# Fitting a nanobody to a DNA ligase BRCT domain

How can one binder suit a surface that mixes oily and polar groups? Burying hydrocarbon is generally favorable, but covering a polar group costs it its water. This site on the BRCT domain of Mycoplasma pneumoniae DNA ligase presents both, spread over helices, strands and loops.

Target sequence: DTASIYFQKSFVITGSFPISRDTIKNLLVNKYDCRFTNNVTSKVDFVLAGIKATPRKLEQAKALNIPIINE

Starting nanobody: EVQLVESGGGLVQPGRSLTLSCAASGFSFSNYNTGWYRQAPGKQRELVAAIFIGLLLYADSVKGRFTISRDNAKNSIYLQMNSLRPEDTALYYCAAGRLGFGGPSYWGQGTQVTVSS

Here is the predicted structure of the unmutated complex.
Amino acid sequence: DTASIYFQKSFVITGSFPISRDTIKNLLVNKYDCRFTNNVTSKVDFVLAGIKATPRKLEQAKALNIPIINE
Amino acid sequence: EVQLVESGGGLVQPGRSLTLSCAASGFSFSNYNTGWYRQAPGKQRELVAAIFIGLLLYADSVKGRFTISRDNAKNSIYLQMNSLRPEDTALYYCAAGRLGFGGPSYWGQGTQVTVSS
């Protein structure tokens, strides 16, 4: 979906979700052609946060003004 | 006032189909992650299907048989349930909110689906 705000964006995923994180990643790649990295840097567009998301990653996202999805 | 109202449940024979509906008021489904959960007697409530940041997610037990959809104009979501089995018997709930945080913020009353000969 090339019209989405998520198209070709970079994500960090952290925490637990009702569906496996690998399933979520694969669906997002297929739908939005997006990418995933393990570290929150200035190149990350969104942080996808589930239950018990890593506090350090959430703090880094806030410091860099990166939107956190599910917060 | 936020309300989620489910409908469409009933008693059906194995192999038949049902469509569940959920109408929302007090908020817009387009602004929330939404989905269907179910709870059978003596079991924990489990995710059945969800619309999560534009993704359609399904429990393994229902993949290929159930389909979730959303109609933003009617502020409603639907669950098409095909090839129903006795193990699908449960109280089905519509839900909205942060589906990754111990459960959604808003829940409907539930609609009973019973699959039995």

All structures and changes in binding here come from computation, not experiment. Numbering is sequential along each chain. Swaps are always in the nanobody, and each mutant is compared with the parent, the best design so far.

## Phe29 to Val, Ile53 to Leu

Problem: What follows from shrinking a CDR1 residue and moving a side-chain branch in CDR2?

Solution: Predicted affinity is higher, and this mutant becomes the parent. Leu53 keeps isoleucine's contacts with target Tyr6 and Leu28 and its backbone hydrogen bond to target Tyr32, while adding target Leu48 and Ile69. That packing may outweigh losses elsewhere, including binder Asn33's hydrogen bond to target Asn70. Position 29 makes no steady contact either way, though its contribution is not isolated.

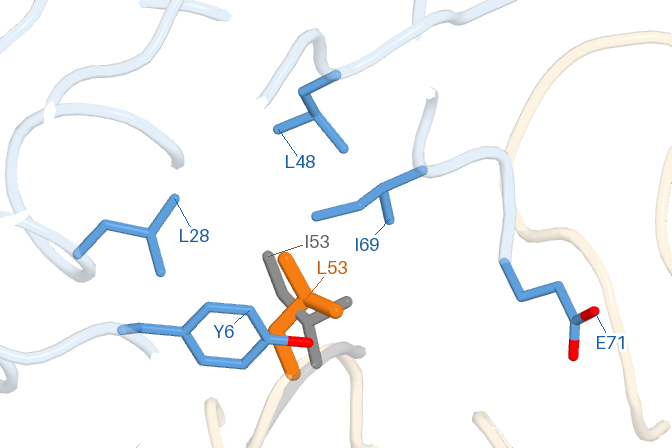
Ile53 to Leu, old side chain gray and new orange, with target Tyr6, Leu28, Leu48 and Ile69 in blue. Dashes in these pictures mark polar contacts in a single prediction; the text follows the consensus of the predictions, so the two can differ.

## Leu55 to Ala, Leu57 to Tyr

Problem: What if one CDR2 leucine shrinks while another becomes aromatic?

Solution: The modelled interaction gets stronger, so both swaps stay. Ala55 loses target Leu28 but still meets Leu27 and Lys31. Position 57, previously against only target Ile19, now also covers the helical Thr23 and Leu27, and binder Phe52 gains target Phe17 and Ile24. The redistributed bulk probably seats CDR2 better.

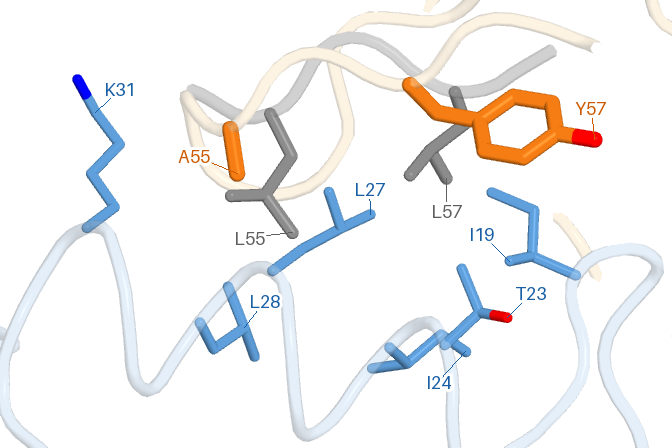
Leu55 to Ala and Leu57 to Tyr, with target Ile19, Thr23, Leu27 and Lys31.

## Phe52 to Trp

Problem: How does a larger ring fare in CDR2?

Solution: Predicted binding is much weaker. Both rings contact target Phe17, Ile24 and Leu48, so the contacts leave the drop unexplained. Crowding by the indole is one possibility.

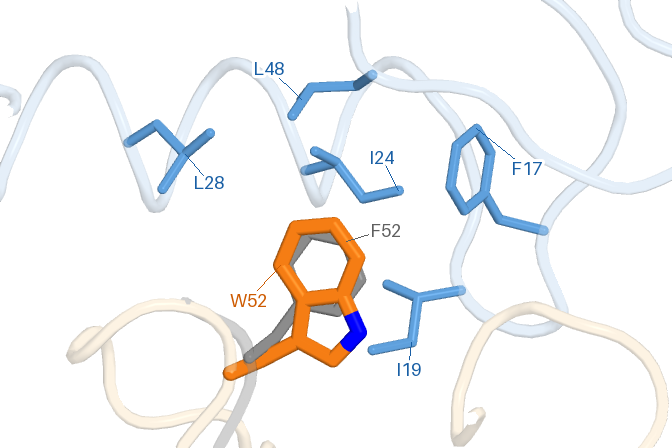
Phe52 to Trp, with target Phe17, Ile24 and Leu48.

## Phe52 to Glu, Leu99 to Phe

Problem: What comes of an acid in CDR2 and a ring in CDR3?

Solution: The mutant ranks far lower and cannot be placed reliably. In the parent, Phe52 lies against target Phe17, Ile24 and Leu48, and Leu99 against target Pro18. Burying a carboxylate among oily groups is probably costly, but either swap could be responsible.

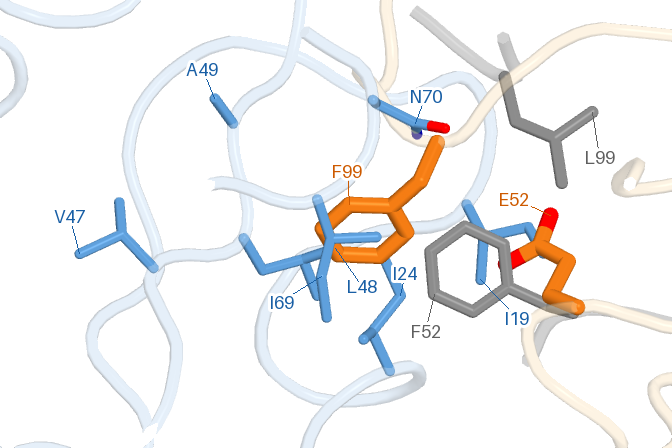
Phe52 to Glu and Leu99 to Phe, overlaid on the parent's pose near target Ile19, Ile24, Leu48 and Asn70.

## Ser28 to Thr, Leu56 to Thr, Arg98 to Ala

Problem: Where does one swap in each CDR lead?

Solution: Predicted affinity is lower. Arg98 rests on target Asn70 and hydrogen bonds to its backbone, whereas alanine does neither. Position 28 still lacks steady contact, and position 56 still grazes target Leu27. Losing the arginine may explain the decline, although binder Phe101 gains target Ala49 and Asn70.

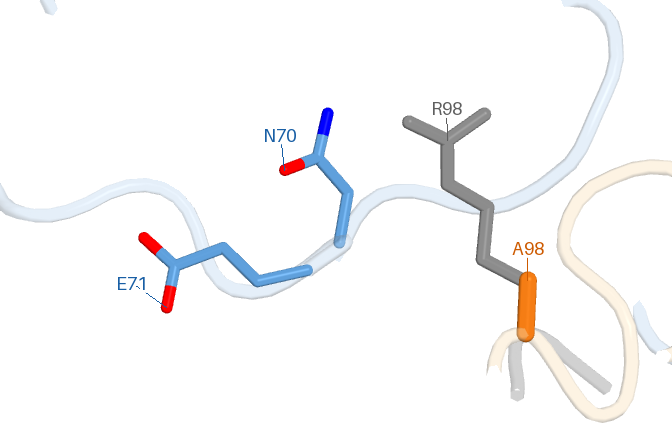
Arg98 to Ala, with target Asn70 and Glu71.

## Phe52 to Leu, Phe101 to Gly, Ser105 to Met

Problem: Suppose CDR2 and CDR3 each give up a ring, and CDR3 takes a methionine?

Solution: By the model, this mutant is less likely to bind. Position 52 trades target Phe17, Ile24 and Leu48 for Ile19, which the binder's framework Leu47 releases. Gly101 only brushes target Ile51, where phenylalanine packs, and position 105 stays uninvolved. The three effects cannot be separated here.

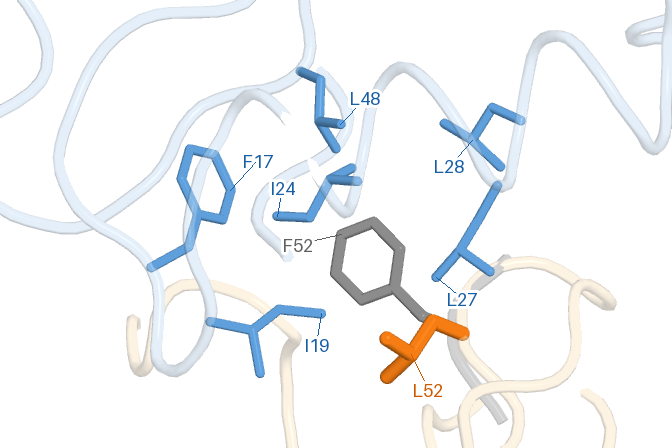
Phe52 to Leu, with target Phe17, Ile19, Ile24 and Leu48.

## Ala55 to Met, Tyr57 to Val, Gly103 to Leu

Problem: What happens when bulk shifts within CDR2 and grows in CDR3?

Solution: The modelled interaction gets far weaker, with no dependable pose. In the parent, Ala55 and Tyr57 share target Leu27, and Gly103 skims target Ile51. Valine may be too short to replace the ring, or the enlarged residues may crowd the interface.

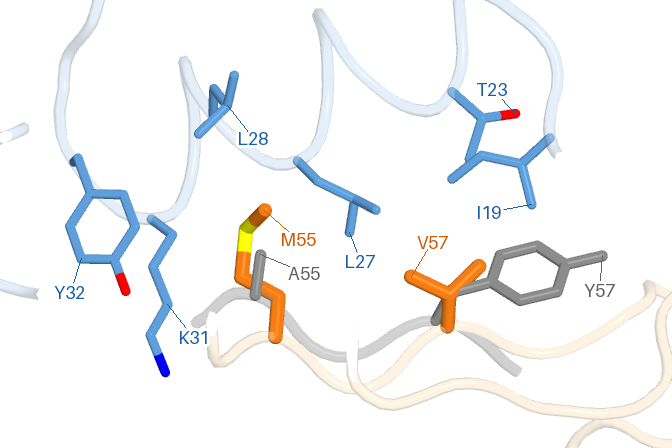
Ala55 to Met and Tyr57 to Val, with target Ile19, Thr23, Leu27 and Lys31.

## Phe52 to Lys, Leu53 to Thr

Problem: How does a more polar CDR2 compare?

Solution: It ranks much lower, and its placement is uncertain. The parent's pair covers a nonpolar patch including target Phe17, Ile24, Leu28 and Leu48, which presumably cannot repay an amine or hydroxyl for lost water.

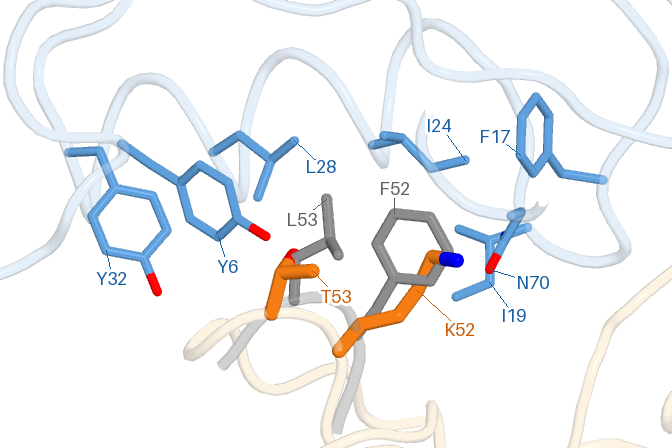
Phe52 to Lys and Leu53 to Thr, overlaid on the parent's pose near target Tyr6, Phe17, Ile24 and Leu28.

## Tyr32 to Arg, Gly97 to Ile, Arg98 to Ala

Problem: What if the binder's arginine moves from CDR3 to CDR1, while CDR3 adds an isoleucine?

Solution: Predicted binding is stronger, making this the new parent. Binder Tyr32 has no steady contact, but Arg32 forms a salt bridge with target Glu71. Position 97 begins to graze target Pro18 and Glu71, while Ala98 gives up the hydrogen bond to target Asn70.

Elsewhere, binder Asn33 and Leu99 gain hydrogen bonds to the backbones of target Glu71 and Ile51, respectively, and target Phe17 passes from binder Phe52 to Leu99. Charge pairing and a resettled CDR3 plausibly compensate for removing Arg98.

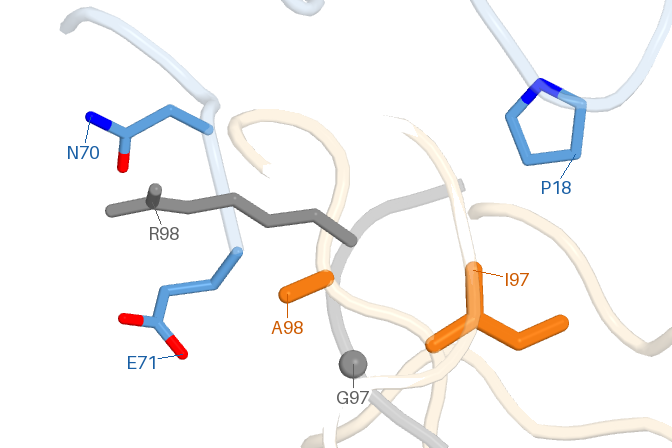
Gly97 to Ile and Arg98 to Ala, with target Pro18, Asn70 and Glu71.

## Arg32 to Lys

Problem: Does it matter which cation CDR1 carries?

Solution: Predicted affinity is about the same, and the parent stays. Lysine preserves the salt bridge to target Glu71, suggesting that either cation serves, although binder Leu99 loses its backbone hydrogen bond to target Ile51.

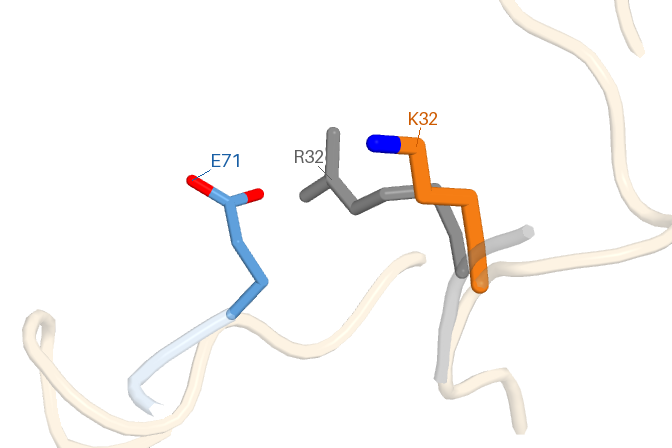
Arg32 to Lys, with target Glu71.

## Phe52 to Tyr, Gly102 to Ala

Problem: What do an extra hydroxyl in CDR2 and methyl in CDR3 do?

Solution: Together they make predicted binding weaker. Tyr52 retains target Ile19 and Ile24 and adds Pro18. Ala102 loses glycine's light contacts with target Ser16, Pro18 and Ile51, and binder Leu99's hydrogen bond to that isoleucine disappears. Either addition might disturb the fit.

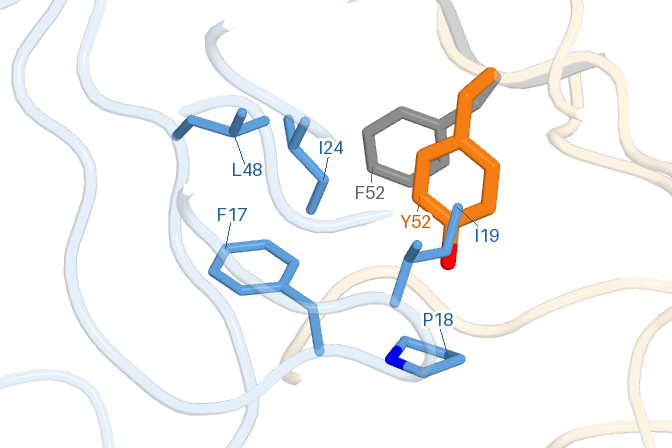
Phe52 to Tyr, with target Pro18, Ile19 and Ile24.

## Leu53 to Arg

Problem: How is a positive charge received at this CDR2 position?

Solution: The model finds binding far less likely and settles on no convincing pose. Leu53 nestles against target Tyr6, Leu28 and Leu48, a hydrophobic patch that probably suits neither arginine's charge nor its length.

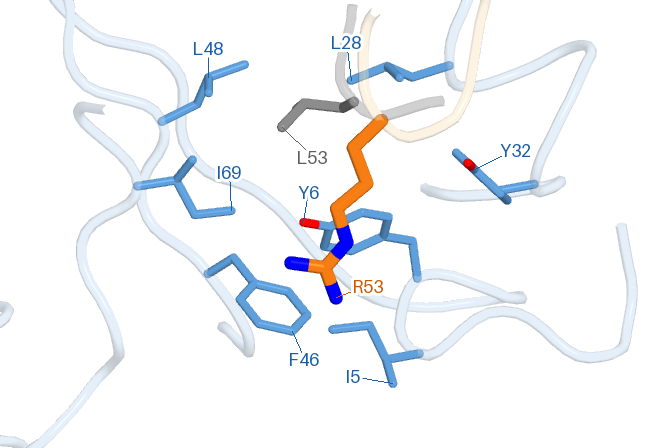
Leu53 to Arg, overlaid on the parent's pose near target Tyr6, Leu28 and Leu48.

## Arg32 to Lys, Gly100 to Thr, Phe101 to Tyr

Problem: What if lysine in CDR1 accompanies two new hydroxyls in CDR3?

Solution: The mutant ranks about level and is not kept. Lys32 only brushes target Glu71, arginine's salt-bridge partner. Thr100 keeps the backbone hydrogen bond with target Asn70 and adds packing there, while either ring at 101 merely skims target Ile51. Gains and losses may cancel.

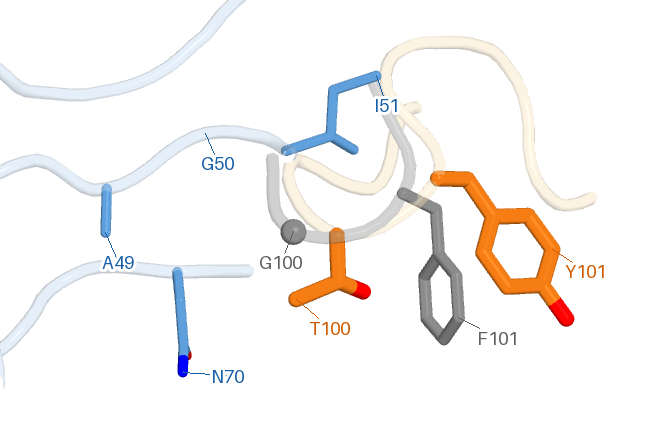
Gly100 to Thr and Phe101 to Tyr, with target Ile51 and Asn70.

## Arg32 to Lys, Gly100 to Thr

Problem: And with binder Phe101 left alone?

Solution: Predicted binding is again essentially unchanged, so the parent stands. The salt bridge to target Glu71 survives, while Thr100 leans on target Asn70 without glycine's backbone hydrogen bond, perhaps another even trade.

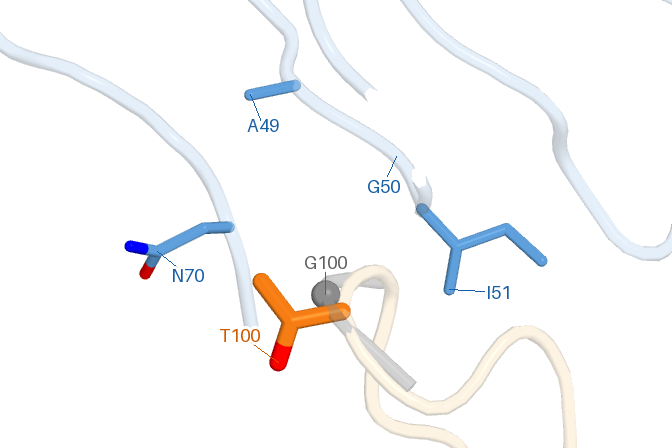
Gly100 to Thr, with target Gly50 and Asn70.

## Phe52 to Leu

Problem: How does a smaller, aliphatic residue perform here in CDR2 on its own?

Solution: Predicted affinity is higher, and the swap is carried forward. Leu52 keeps target Ile19 and releases Ile24, while binder Leu53 regains target Ile69. Binder Leu47 loses target Ile19, and binder Leu99 its hydrogen bond to target Ile51, so an easier fit seems likelier than added contact. This swap's earlier setback may reflect its companions or that different parent.

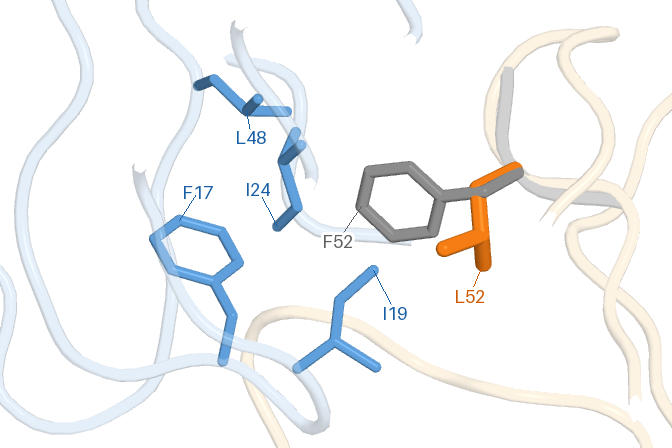
Phe52 to Leu, with target Ile19 and Ile24.

## Tyr57 to Leu, Ile97 to Arg

Problem: What results from restoring a CDR2 leucine and adding a CDR3 charge?

Solution: The modelled interaction gets much weaker. Leu57 holds target Ile19 and Leu27 but misses Thr23. Arg97 presses on target Glu71, which isoleucine grazes, yet forms no salt bridge. Neighbors shift too, with binder Leu53 losing target Leu48 and binder Leu99 losing target Phe17. Either swap could be unsettling the packing.

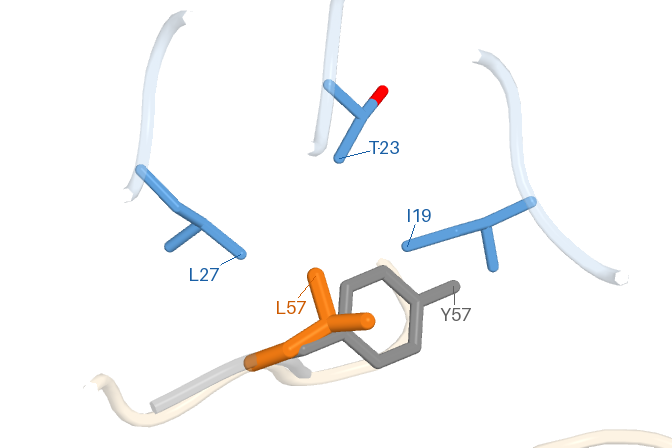
Tyr57 to Leu, with target Ile19, Thr23 and Leu27.

## Tyr57 to Ile, Gly102 to Glu

Problem: What about a branched residue in CDR2 with an acid in CDR3?

Solution: Predicted affinity is far lower, and no reliable pose emerges. Isoleucine probably cannot span target Ile19, Thr23 and Leu27 as tyrosine does. Glutamate may also fit poorly where glycine skirts target Pro18 and Ile51.

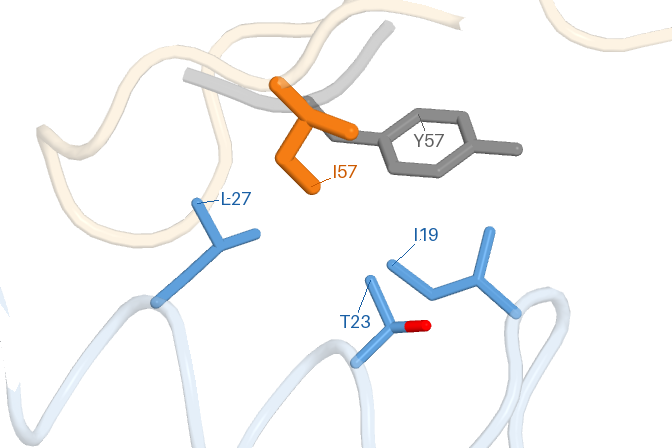
Tyr57 to Ile, with target Ile19, Thr23 and Leu27.

## Gly100 to Thr

Problem: What does this CDR3 swap do alone?

Solution: The mutant ranks lower. Threonine keeps glycine's backbone hydrogen bond with target Asn70 and adds packing, so contacts do not explain the result. Given the earlier level outcomes, its cost may depend on context.

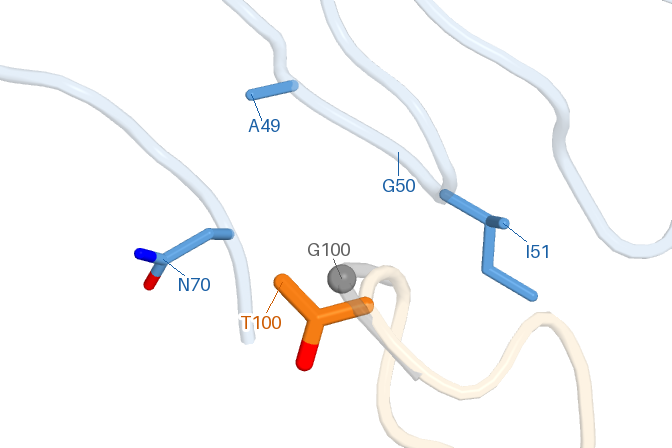
Gly100 to Thr, with target Ala49, Gly50, Ile51 and Asn70.

## Leu56 to Pro, Tyr57 to Leu, Gly100 to Thr

Problem: How does that threonine fare alongside proline and leucine in CDR2?

Solution: Predicted binding is far weaker. Position 56 still grazes target Leu27, but Leu57 loses target Thr23. Thr100 adds packing against target Gly50 and Asn70, while binder Leu99 loses its packing against target Asn70 and Glu71. The missing ring and proline's rigid backbone may both contribute.

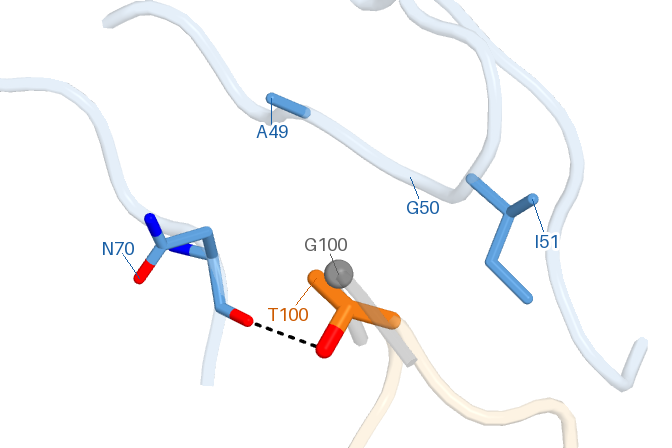
Gly100 to Thr, with target Gly50, Ile51 and Asn70.

## What this target wants

The best design ranks far higher than the start and has a confidently predicted interface. It carries Phe29 to Val, Tyr32 to Arg, Phe52 to Leu, Ile53 to Leu, Leu55 to Ala, Leu57 to Tyr, Gly97 to Ile and Arg98 to Ala.

Final sequence: EVQLVESGGGLVQPGRSLTLSCAASGFSVSNRNTGWYRQAPGKQRELVAAILLGALYYADSVKGRFTISRDNAKNSIYLQMNSLRPEDTALYYCAAIALGFGGPSYWGQGTQVTVSS

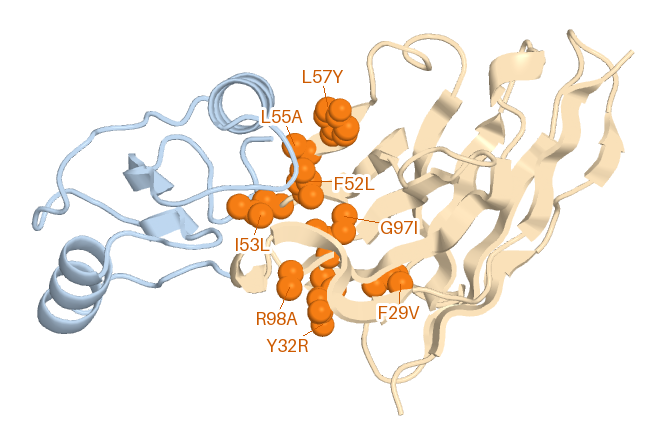
The final complex, target pale blue and binder pale orange, with side chains that differ from the start as orange spheres.

The predictions favor a largely hydrophobic CDR2: leucine at 52 against target Ile19, leucine at 53 against target Tyr6, Leu28, Leu48 and Ile69, and a small Ala55 paired with an aromatic Tyr57 along the target helix. They also favor a cation at binder position 32 facing target Glu71, whose backbone hydrogen bonds to binder Asn33. In CDR3, nonpolar Leu99 covers target Phe17, Pro18 and Leu48, and joins binder Gly100 in backbone hydrogen bonds with target Asn70.

The predictions argue against charge at binder positions 52 and 53, larger rings at 52, and threonine at 100. Every mutant that replaces Tyr57 ranks far lower, though each carries other swaps too.